Client: The target is an antibiotic biosynthesis monooxygenase from Microvirga, with this sequence: MYVVIRKFSNMRSVPEAARRAESGIGQILRQSPGFQSYHVFDCGNGAGGSITLFDSREAALAANEKALAWVRASLADLIQGEPEITAGEVLAAVKP

The starting nanobody is: QVQLQESGGGLVQAGGSLRLSCAASGNTFGFYSMGWYRQAPGKERELVAGINFLGRTNYADSVKGRFTISRDNAKNTVYLQMNSLKPEDTAVYYCAVRVRTLATGGKPKIYWGQGTQVTVSS

Here is the predicted structure of the unmutated complex.
């Protein structure tokens, strides 16, 4: 299982980006092969981002291309620069 | 890691045109800001043109109106159309990609291509 975290700084509105993402890229990712979960978070002070989980690195890479395209089309007015990306293999998972 | 493959350099007469291409590949999740730099013998590497991941462009004053940067996001490829070439444009042209990850300490990291020679004869 593979995790991708995308963090943006200096966003004009994280709540609005989250609203757009839930109805937009979130639904696209849900239909993508290997999809596990998608979360959008707010750090405060214009910072926020997403956590995406997929079955494999390859699935996460393919989904990243969809995410990039969606961000360019739908969030350009809310973001100022490129996100910080953290990605890696999930070594342990504990759920309720 | 990002790998960059430039093409399109060569010898051209003054007033002529060339189109450079650079394909970015590799297993990365970083959004790409892409650009072209050049280095003439005995000079420092200088920015020629940049294009950010949103498609916004910037140019060195010395090339404005003559050079055009563009990108094909589906191919992760950046292009530099160079028109009205002058002998002063003679340099090695380097493709560059900028990413920001926790592996880079949150600071931008620039990946460089190997360069392609452009020679403009008078």
């Amino acid at each position: 299982m593979y995790v991708v975290i995308r963090k943006f700084s200096n966003m004009r509105s994280v709540p609005e980006a989250a609203r757009r993402a839930e109805s937009g890229i979130g639904q696209i990712l849900r239909q993508s092969p290997g999809f596990q979960s998608y979360h959008v978070f707010d750090c405060g002070n214009g910072a926020g981002g997403s956590i995406t989980l997929f079955d494999s690195r390859e699935a996460a890479l393919a989904a990243n291309e969809k995410a990039l395209a969606w961000v360019r089309a739908s969030l350009a007015d809310l973001i100022q620069g490129e996100p910080e990306i953290t990605a890696g293999e999930v070594l342990a998972a504990v759920k309720p | 890691q990002v790998q960059l493959q430039e093409s399109g350099g060569g010898l051209v007469q003054a007033g002529g045109s060339l189109r450079l291409s650079c394909a970015a590949s590799g297993n990365t999740f970083g959004f790409y800001s892409m650009g072209w730099y050049r280095q003439a013998p005995g000079k420092e590497r200088e920015l020629v043109a940049g294009i950010n991941f949103l498609g916004r462009t910037n140019y060195a004053d010395s090339v404005k109106g003559r050079f055009t940067i563009s990108r094909d996001n589906a191919k992760n490829t950046v292009y530099l159309q160079m028109n009205s070439l002058k002998p002063e444009d003679t340099a090695v042209y380097y493709c560059a990609v900028r990413v920001r990850t926790l592996a880079t300490g949150g600071k931008p990291k620039i990946y460089w291509g190997q360069g392609t020679q452009v020679t403009v004869s008078s």

Consultant: Every structure and binding effect discussed here is predicted by computation rather than measured.

Client: Say we engineer F to H at position 53 into the binder, numbering sequentially along each chain. Gain, loss, or no real change in binding?

Consultant: A predicted loss. The binder's F53, in CDR2, rests against the target's I79, G81, E82 and P83, and its backbone hydrogen-bonds to R72. The mutant cannot be placed reliably, so its contacts are uncertain, but a smaller, more polar ring probably suits this pocket less well.

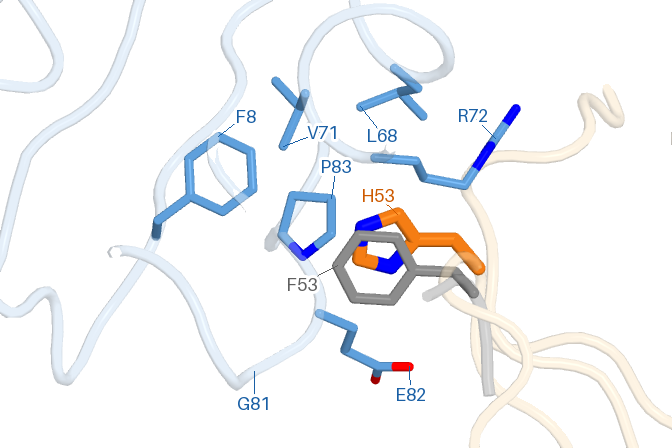
F to H at position 53 near target L68, R72 and P83, with the old side chain gray, the new one orange and target residues blue. Each close-up shows one of several predicted models, with close polar atoms joined by dashes; the text counts only contacts that most of the models share.

Client: I'm curious whether T to W at position 28, V to I at 99 and L to Y at 102 leave the target bound more firmly.

Consultant: Yes, more firmly in the prediction, so this mutant becomes the parent sequence. In CDR1, T28 only grazes the target's L61, whereas W28 covers Y2, V4, A60, L61, N64, I85 and A87, partly taking over from the binder's F29. In CDR3, I99 makes no lasting contact, and Y102 meets the target's T86 as leucine does. Extra buried surface may help, but no single substitution can take the credit.

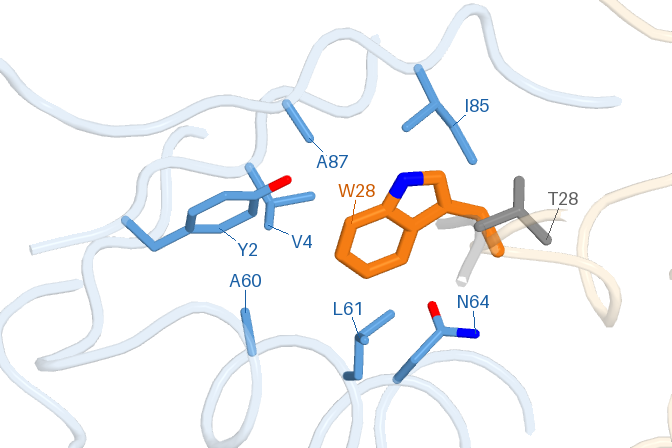
T to W at position 28, with target Y2, V4, L61 and I85.

Client: Is G to P at position 30 a gain-of-affinity substitution?

Consultant: No, it reduces predicted affinity. The binder's G30 brushes the target's L68; proline lies against N64, while the binder's W28 loses A60. Proline's rigid backbone may restrict the shape CDR1 needs along this helix.

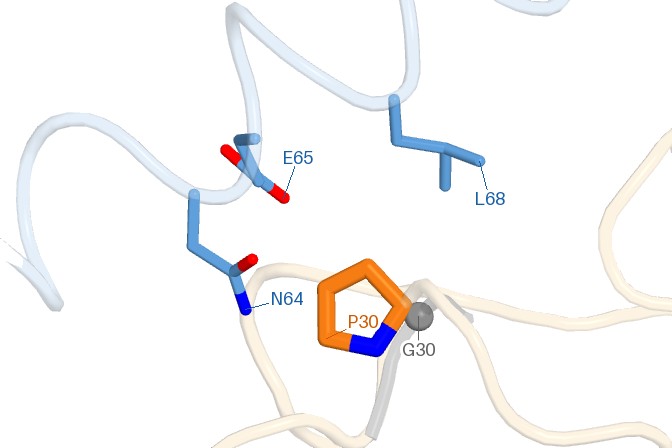
G to P at position 30, with target N64, E65 and L68.

Client: Say whether N to S at position 27, G to S at 30 and F to Y at 53 raise binding.

Consultant: They don't; they lower predicted binding sharply. In the parent sequence, N27 hydrogen-bonds to the target's R57 and touches L61, G30 skims L68, and F53 sits against F8, I79 and G81 through P83. The mutant has no trustworthy pose. A hydroxyl may be unwelcome in the pocket around 53, though either serine could also be responsible.

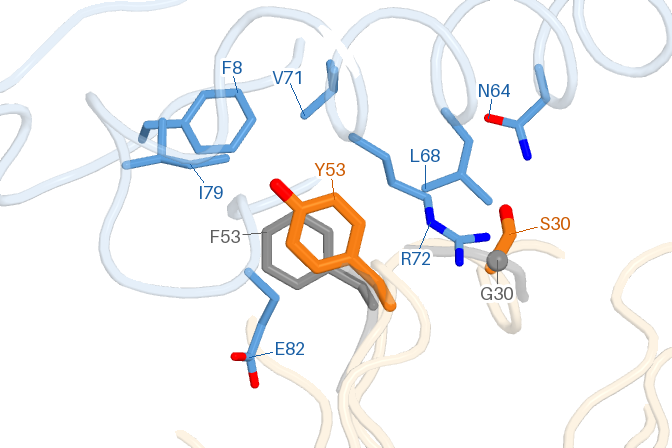
F to Y at position 53 and G to S at 30, laid onto the parent sequence's pose, with target F8, N64, L68 and R72.

Client: Is T to I at position 101 likely to be harmful to binding?

Consultant: No, it is predicted to be beneficial, and it joins the parent sequence. The binder's T101 hardly reaches the target strand at E84 and I85, whereas isoleucine settles against I85. Trading a hydroxyl for hydrocarbon plausibly suits that nonpolar neighbor. The binder's F53 also gains L68 and V71, although N27 loses its bond to R57.

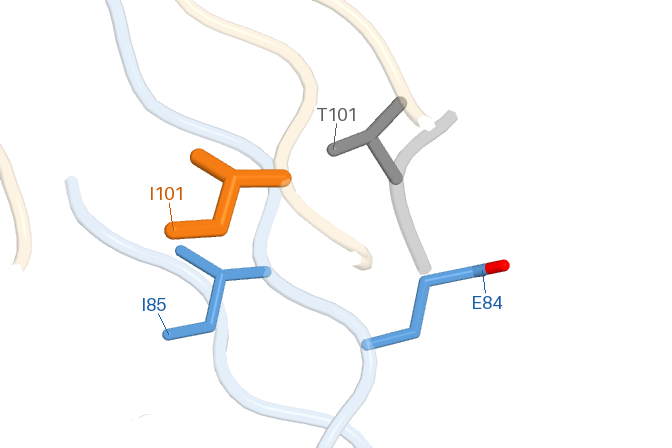
T to I at position 101, with target E84 and I85.

Client: After Y to G at position 32, does the binder bind the target more or less avidly?

Consultant: More avidly, the prediction suggests, and G32 is carried forward. Both residues only graze the target's E82, so direct contacts don't explain it. Removing the ring may let the loops resettle: the binder's R56 gains a hydrogen bond to the Q80 backbone, R100 forms a salt bridge with E84, and W28 reaches I85.

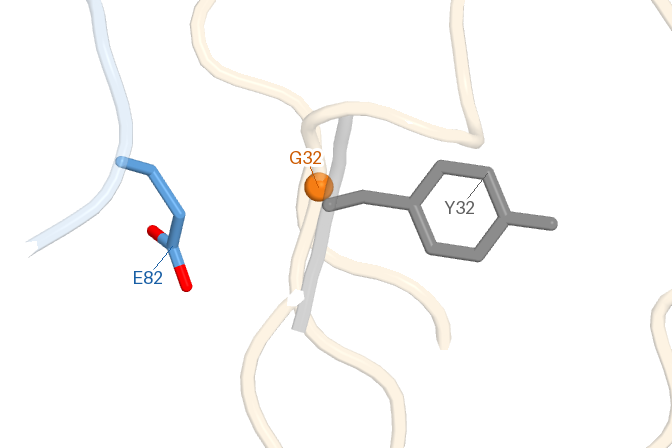
Y to G at position 32, with target E82.

Client: Say we put Y to F at position 102 into the binder. Gain, loss, or no real change?

Consultant: No real change is predicted, so Y102 stays. Either residue makes a backbone-to-backbone hydrogen bond with the target's I85, and phenylalanine adds contact with T86. The hydroxyl appears to contribute little.

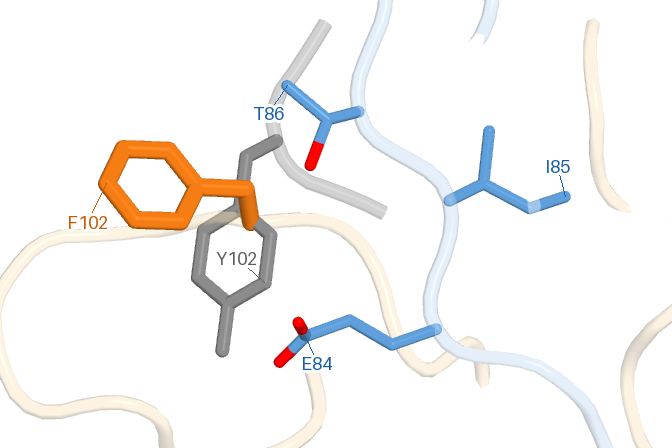
Y to F at position 102, with target E84, I85 and T86.

Client: I'd appreciate your insight on whether N to R at position 27, S to A at 33 and G to L at 106 hold the target more firmly than the parent sequence does.

Consultant: Yes, more firmly as modelled, and all three enter the parent sequence. The binder's N27 merely leans on the target's L61; arginine keeps that contact and forms salt bridges with E58 and E65, a natural match for this acidic helix face. A33 gives up serine's hydrogen bond to E82, and position 106 has no stable contact either way. The charge pairing is the likeliest explanation, though it isn't isolated.

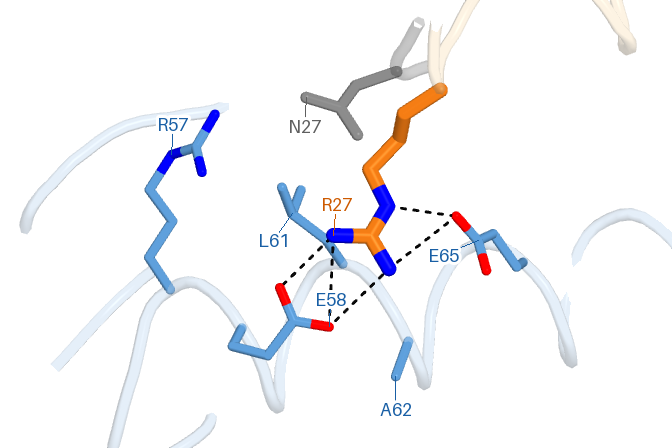
N to R at position 27, with target E58, L61 and E65.

Client: Are R to N at position 27, G to D at 32 and Y to H at 102, taken together, gain-of-affinity substitutions?

Consultant: No, they reduce computed affinity. The binder's N27 loses both salt bridges and only skims the target's R57 and L61. D32 puts a negative charge near E82, though it scarcely touches it. H102 retains backbone bonds to I85 and A87 but loses tyrosine's packing against E84 and T86. A poorer charge match is plausible, without singling out one substitution.

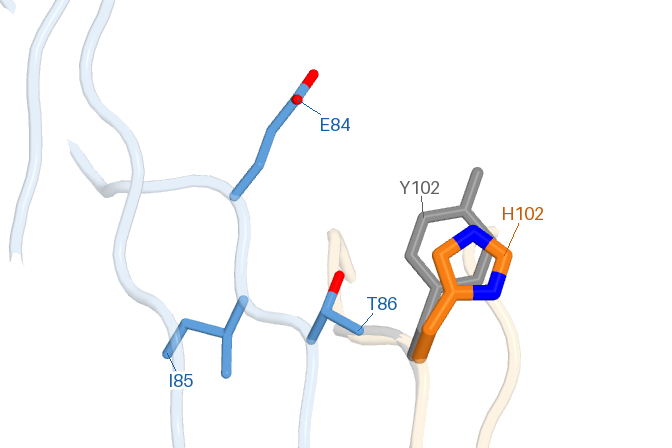
Y to H at position 102, with target E84, I85 and T86.

Client: Say whether R to H at position 27, F to V at 31 and N to L at 52 raise binding.

Consultant: They don't; modelled binding falls. The binder's H27 keeps the target's L61 but pairs with neither glutamate. F31 lies across E65, L68 and R72, while the shorter valine touches L68 and I85. Leucine cannot make N52's side-chain hydrogen bond to the Q80 backbone. Each removes an interaction, so any of them could contribute.

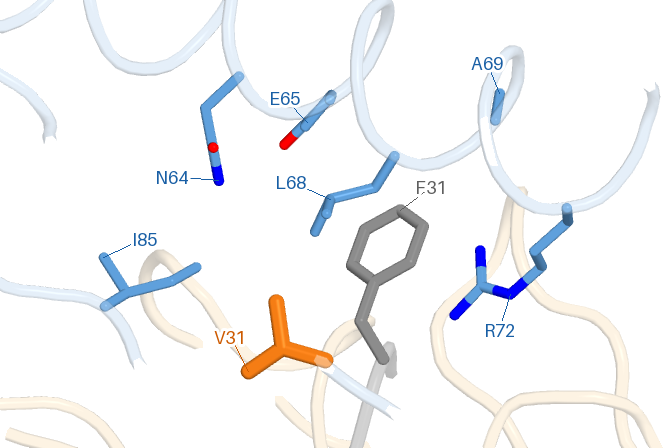
F to V at position 31, with target E65, L68, R72 and I85.

Client: Is Y to L at position 102 likely to be harmful?

Consultant: No, it is expected to be neutral, and the parent sequence stands. Leucine loses the ring's contacts with the target's E84 and T86 but preserves backbone bonds to I85 and A87. The main chain seems to matter more here than the side chain.

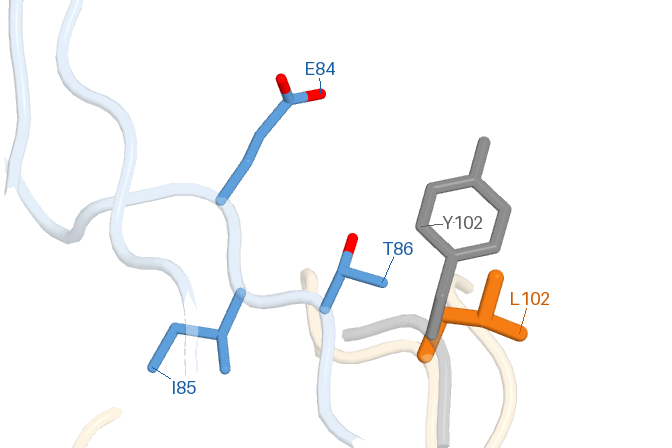
Y to L at position 102, with target E84, I85 and T86.

Client: After R to P at position 100, is the target bound more or less avidly?

Consultant: Much less avidly, according to the prediction. The binder's R100 lies along the target's E82 and E84, hydrogen-bonds to the E82 backbone, and pairs its own backbone with I85. Proline only brushes this stretch, and the binder's R27 also loses E58. Lacking an amide hydrogen and constraining the chain, proline probably disrupts CDR3's pairing with the target strand.

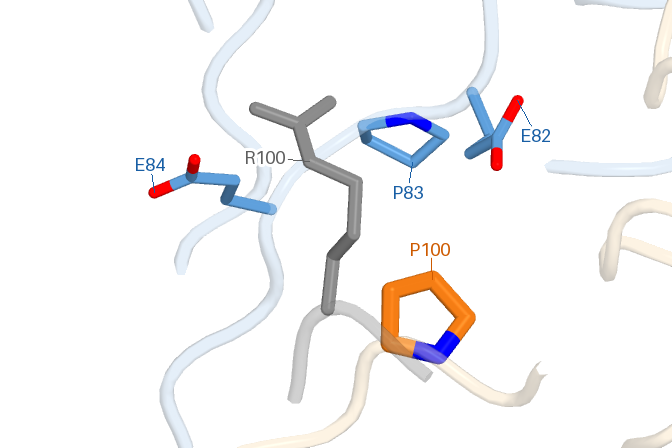
R to P at position 100, with target E82, P83 and E84.

Client: Say we engineer F to S at position 31, Y to S at 102 and A to P at 103. Gain, loss, or no real change?

Consultant: A large predicted loss. The binder's S31 touches the target's I85 in place of E65, L68 and R72. S102 keeps T86 and the backbone bond to I85 but loses E84 and the bond to A87, and P103 drops alanine's faint contact with A87. Both salt bridges from R27 disappear too. CDR1 and CDR3 may be loosening together, and the blame can't be divided.

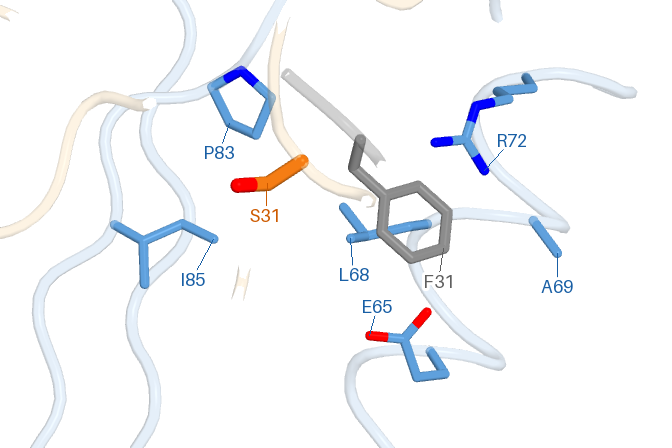
F to S at position 31, with target E65, L68, R72 and I85.

Client: I'm curious whether F to W at position 53 leaves the target bound more firmly.

Consultant: No, less firmly in the model. Tryptophan keeps F53's packing with the target's L68, V71, R72, G81 and E82, adds I79 and P83, and hydrogen-bonds to the G81 backbone. However, the backbone bond to R72 goes, and the binder's L54 loses A76 and G81. The larger ring may push CDR2 out of place despite touching more.

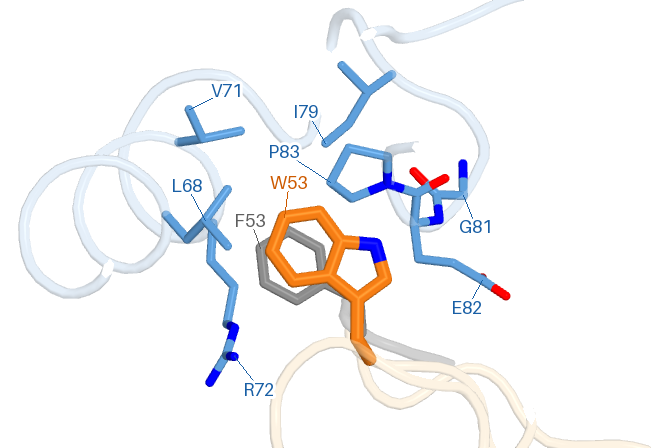
F to W at position 53, with target L68, V71, R72 and G81.

Client: Is F to I at position 53 a gain-of-affinity substitution?

Consultant: No, it greatly reduces predicted affinity. Isoleucine keeps the backbone bond to the target's R72 but packs only against E82 and P83, leaving L68 and V71. The binder shifts, and its R27 loses both salt bridges. Together with the other mutants here, this suggests the pocket favors phenylalanine's size, flatness and nonpolar character in combination.

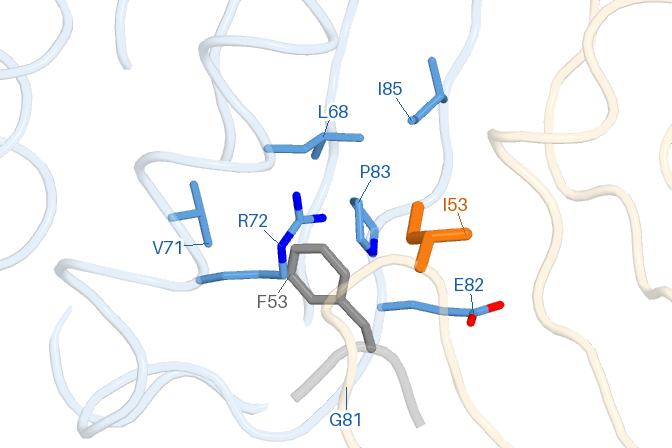
F to I at position 53, with target L68, V71, E82 and P83.

Client: Say whether W to T at position 28 raises binding.

Consultant: It doesn't; predicted binding is flat, so W28 remains. Tryptophan touches the target's L61 and I85, while threonine just grazes L61. The binder's F29 moves onto Y2, V4 and L61, which may compensate, even though G30 and F31 lose some helix contacts. In this background, tryptophan looks dispensable.

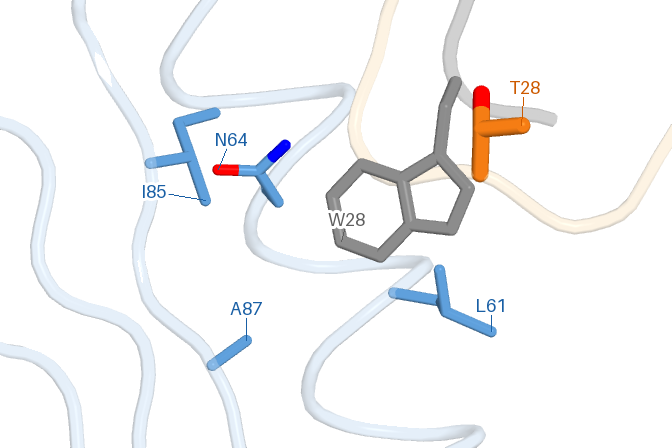
W to T at position 28, with target L61, N64, I85 and A87.

Client: Are N to S at position 52, R to A at 100 and Y to W at 102 likely to be harmful?

Consultant: Yes, they are predicted to be harmful, and the parent sequence is kept. The binder's S52 loses the bond to the target's Q80. A100 retains E84 and backbone pairing with I85 but loses E82, while W102 keeps T86 and both backbone bonds. Since position 102 tolerates other large side chains, 52 and 100 are the likelier causes.

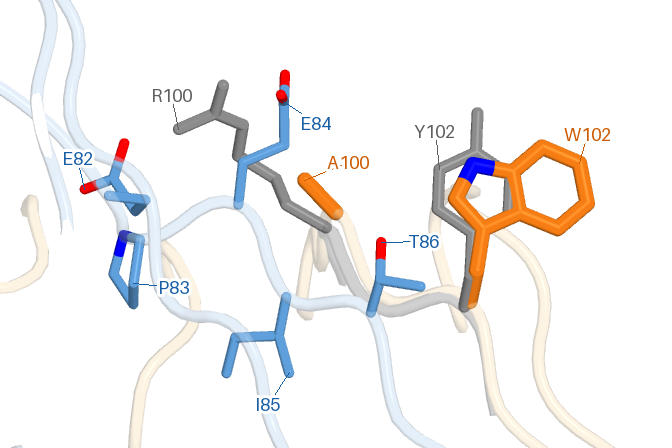
R to A at position 100 and Y to W at 102, with target E82, E84, I85 and T86.

Client: Which design is best overall, and what does this target want from a binder?

Consultant: The best is the last parent sequence, predicted to bind far better than the start, with a confidently modelled interface. It carries R27, W28, G32, A33, I99, I101, Y102 and L106: QVQLQESGGGLVQAGGSLRLSCAASGRWFGFGAMGWYRQAPGKERELVAGINFLGRTNYADSVKGRFTISRDNAKNTVYLQMNSLKPEDTAVYYCAVRIRIYATGLKPKIYWGQGTQVTVSS

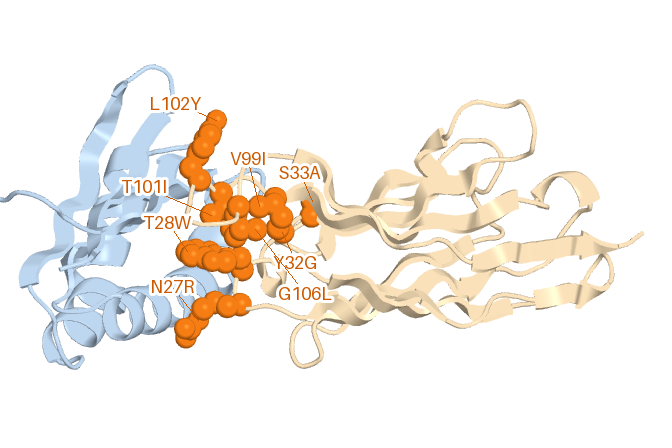
The final complex, with the target pale blue, the binder pale orange and side chains that differ from the start as orange spheres.

The predictions favor a grip with three parts. In CDR2, they favor phenylalanine at 53 against the target's L68, V71, R72, G81 and E82, flanked by L54 on the loop around I79 and by N52, which bonds to Q80. In CDR3, they favor backbone pairing from 100 and 102 with the target's I85 and A87, with arginine at 100 beside E82 and E84 and nonpolar isoleucine at 101 against I85. In CDR1, they favor glycine at 30 and 32, arginine at 27 facing the target's E58 and E65, and phenylalanine at 31 over L68, though support for R27, F31 and N52 comes only from combined substitutions.

Position 28 accepts tryptophan or threonine, and 102 accepts tyrosine, phenylalanine or leucine. The predictions weigh against proline at 30 or 100, removing the positive charge at 27, shrinking 31, and putting a more polar, bulkier or branched side chain at 53.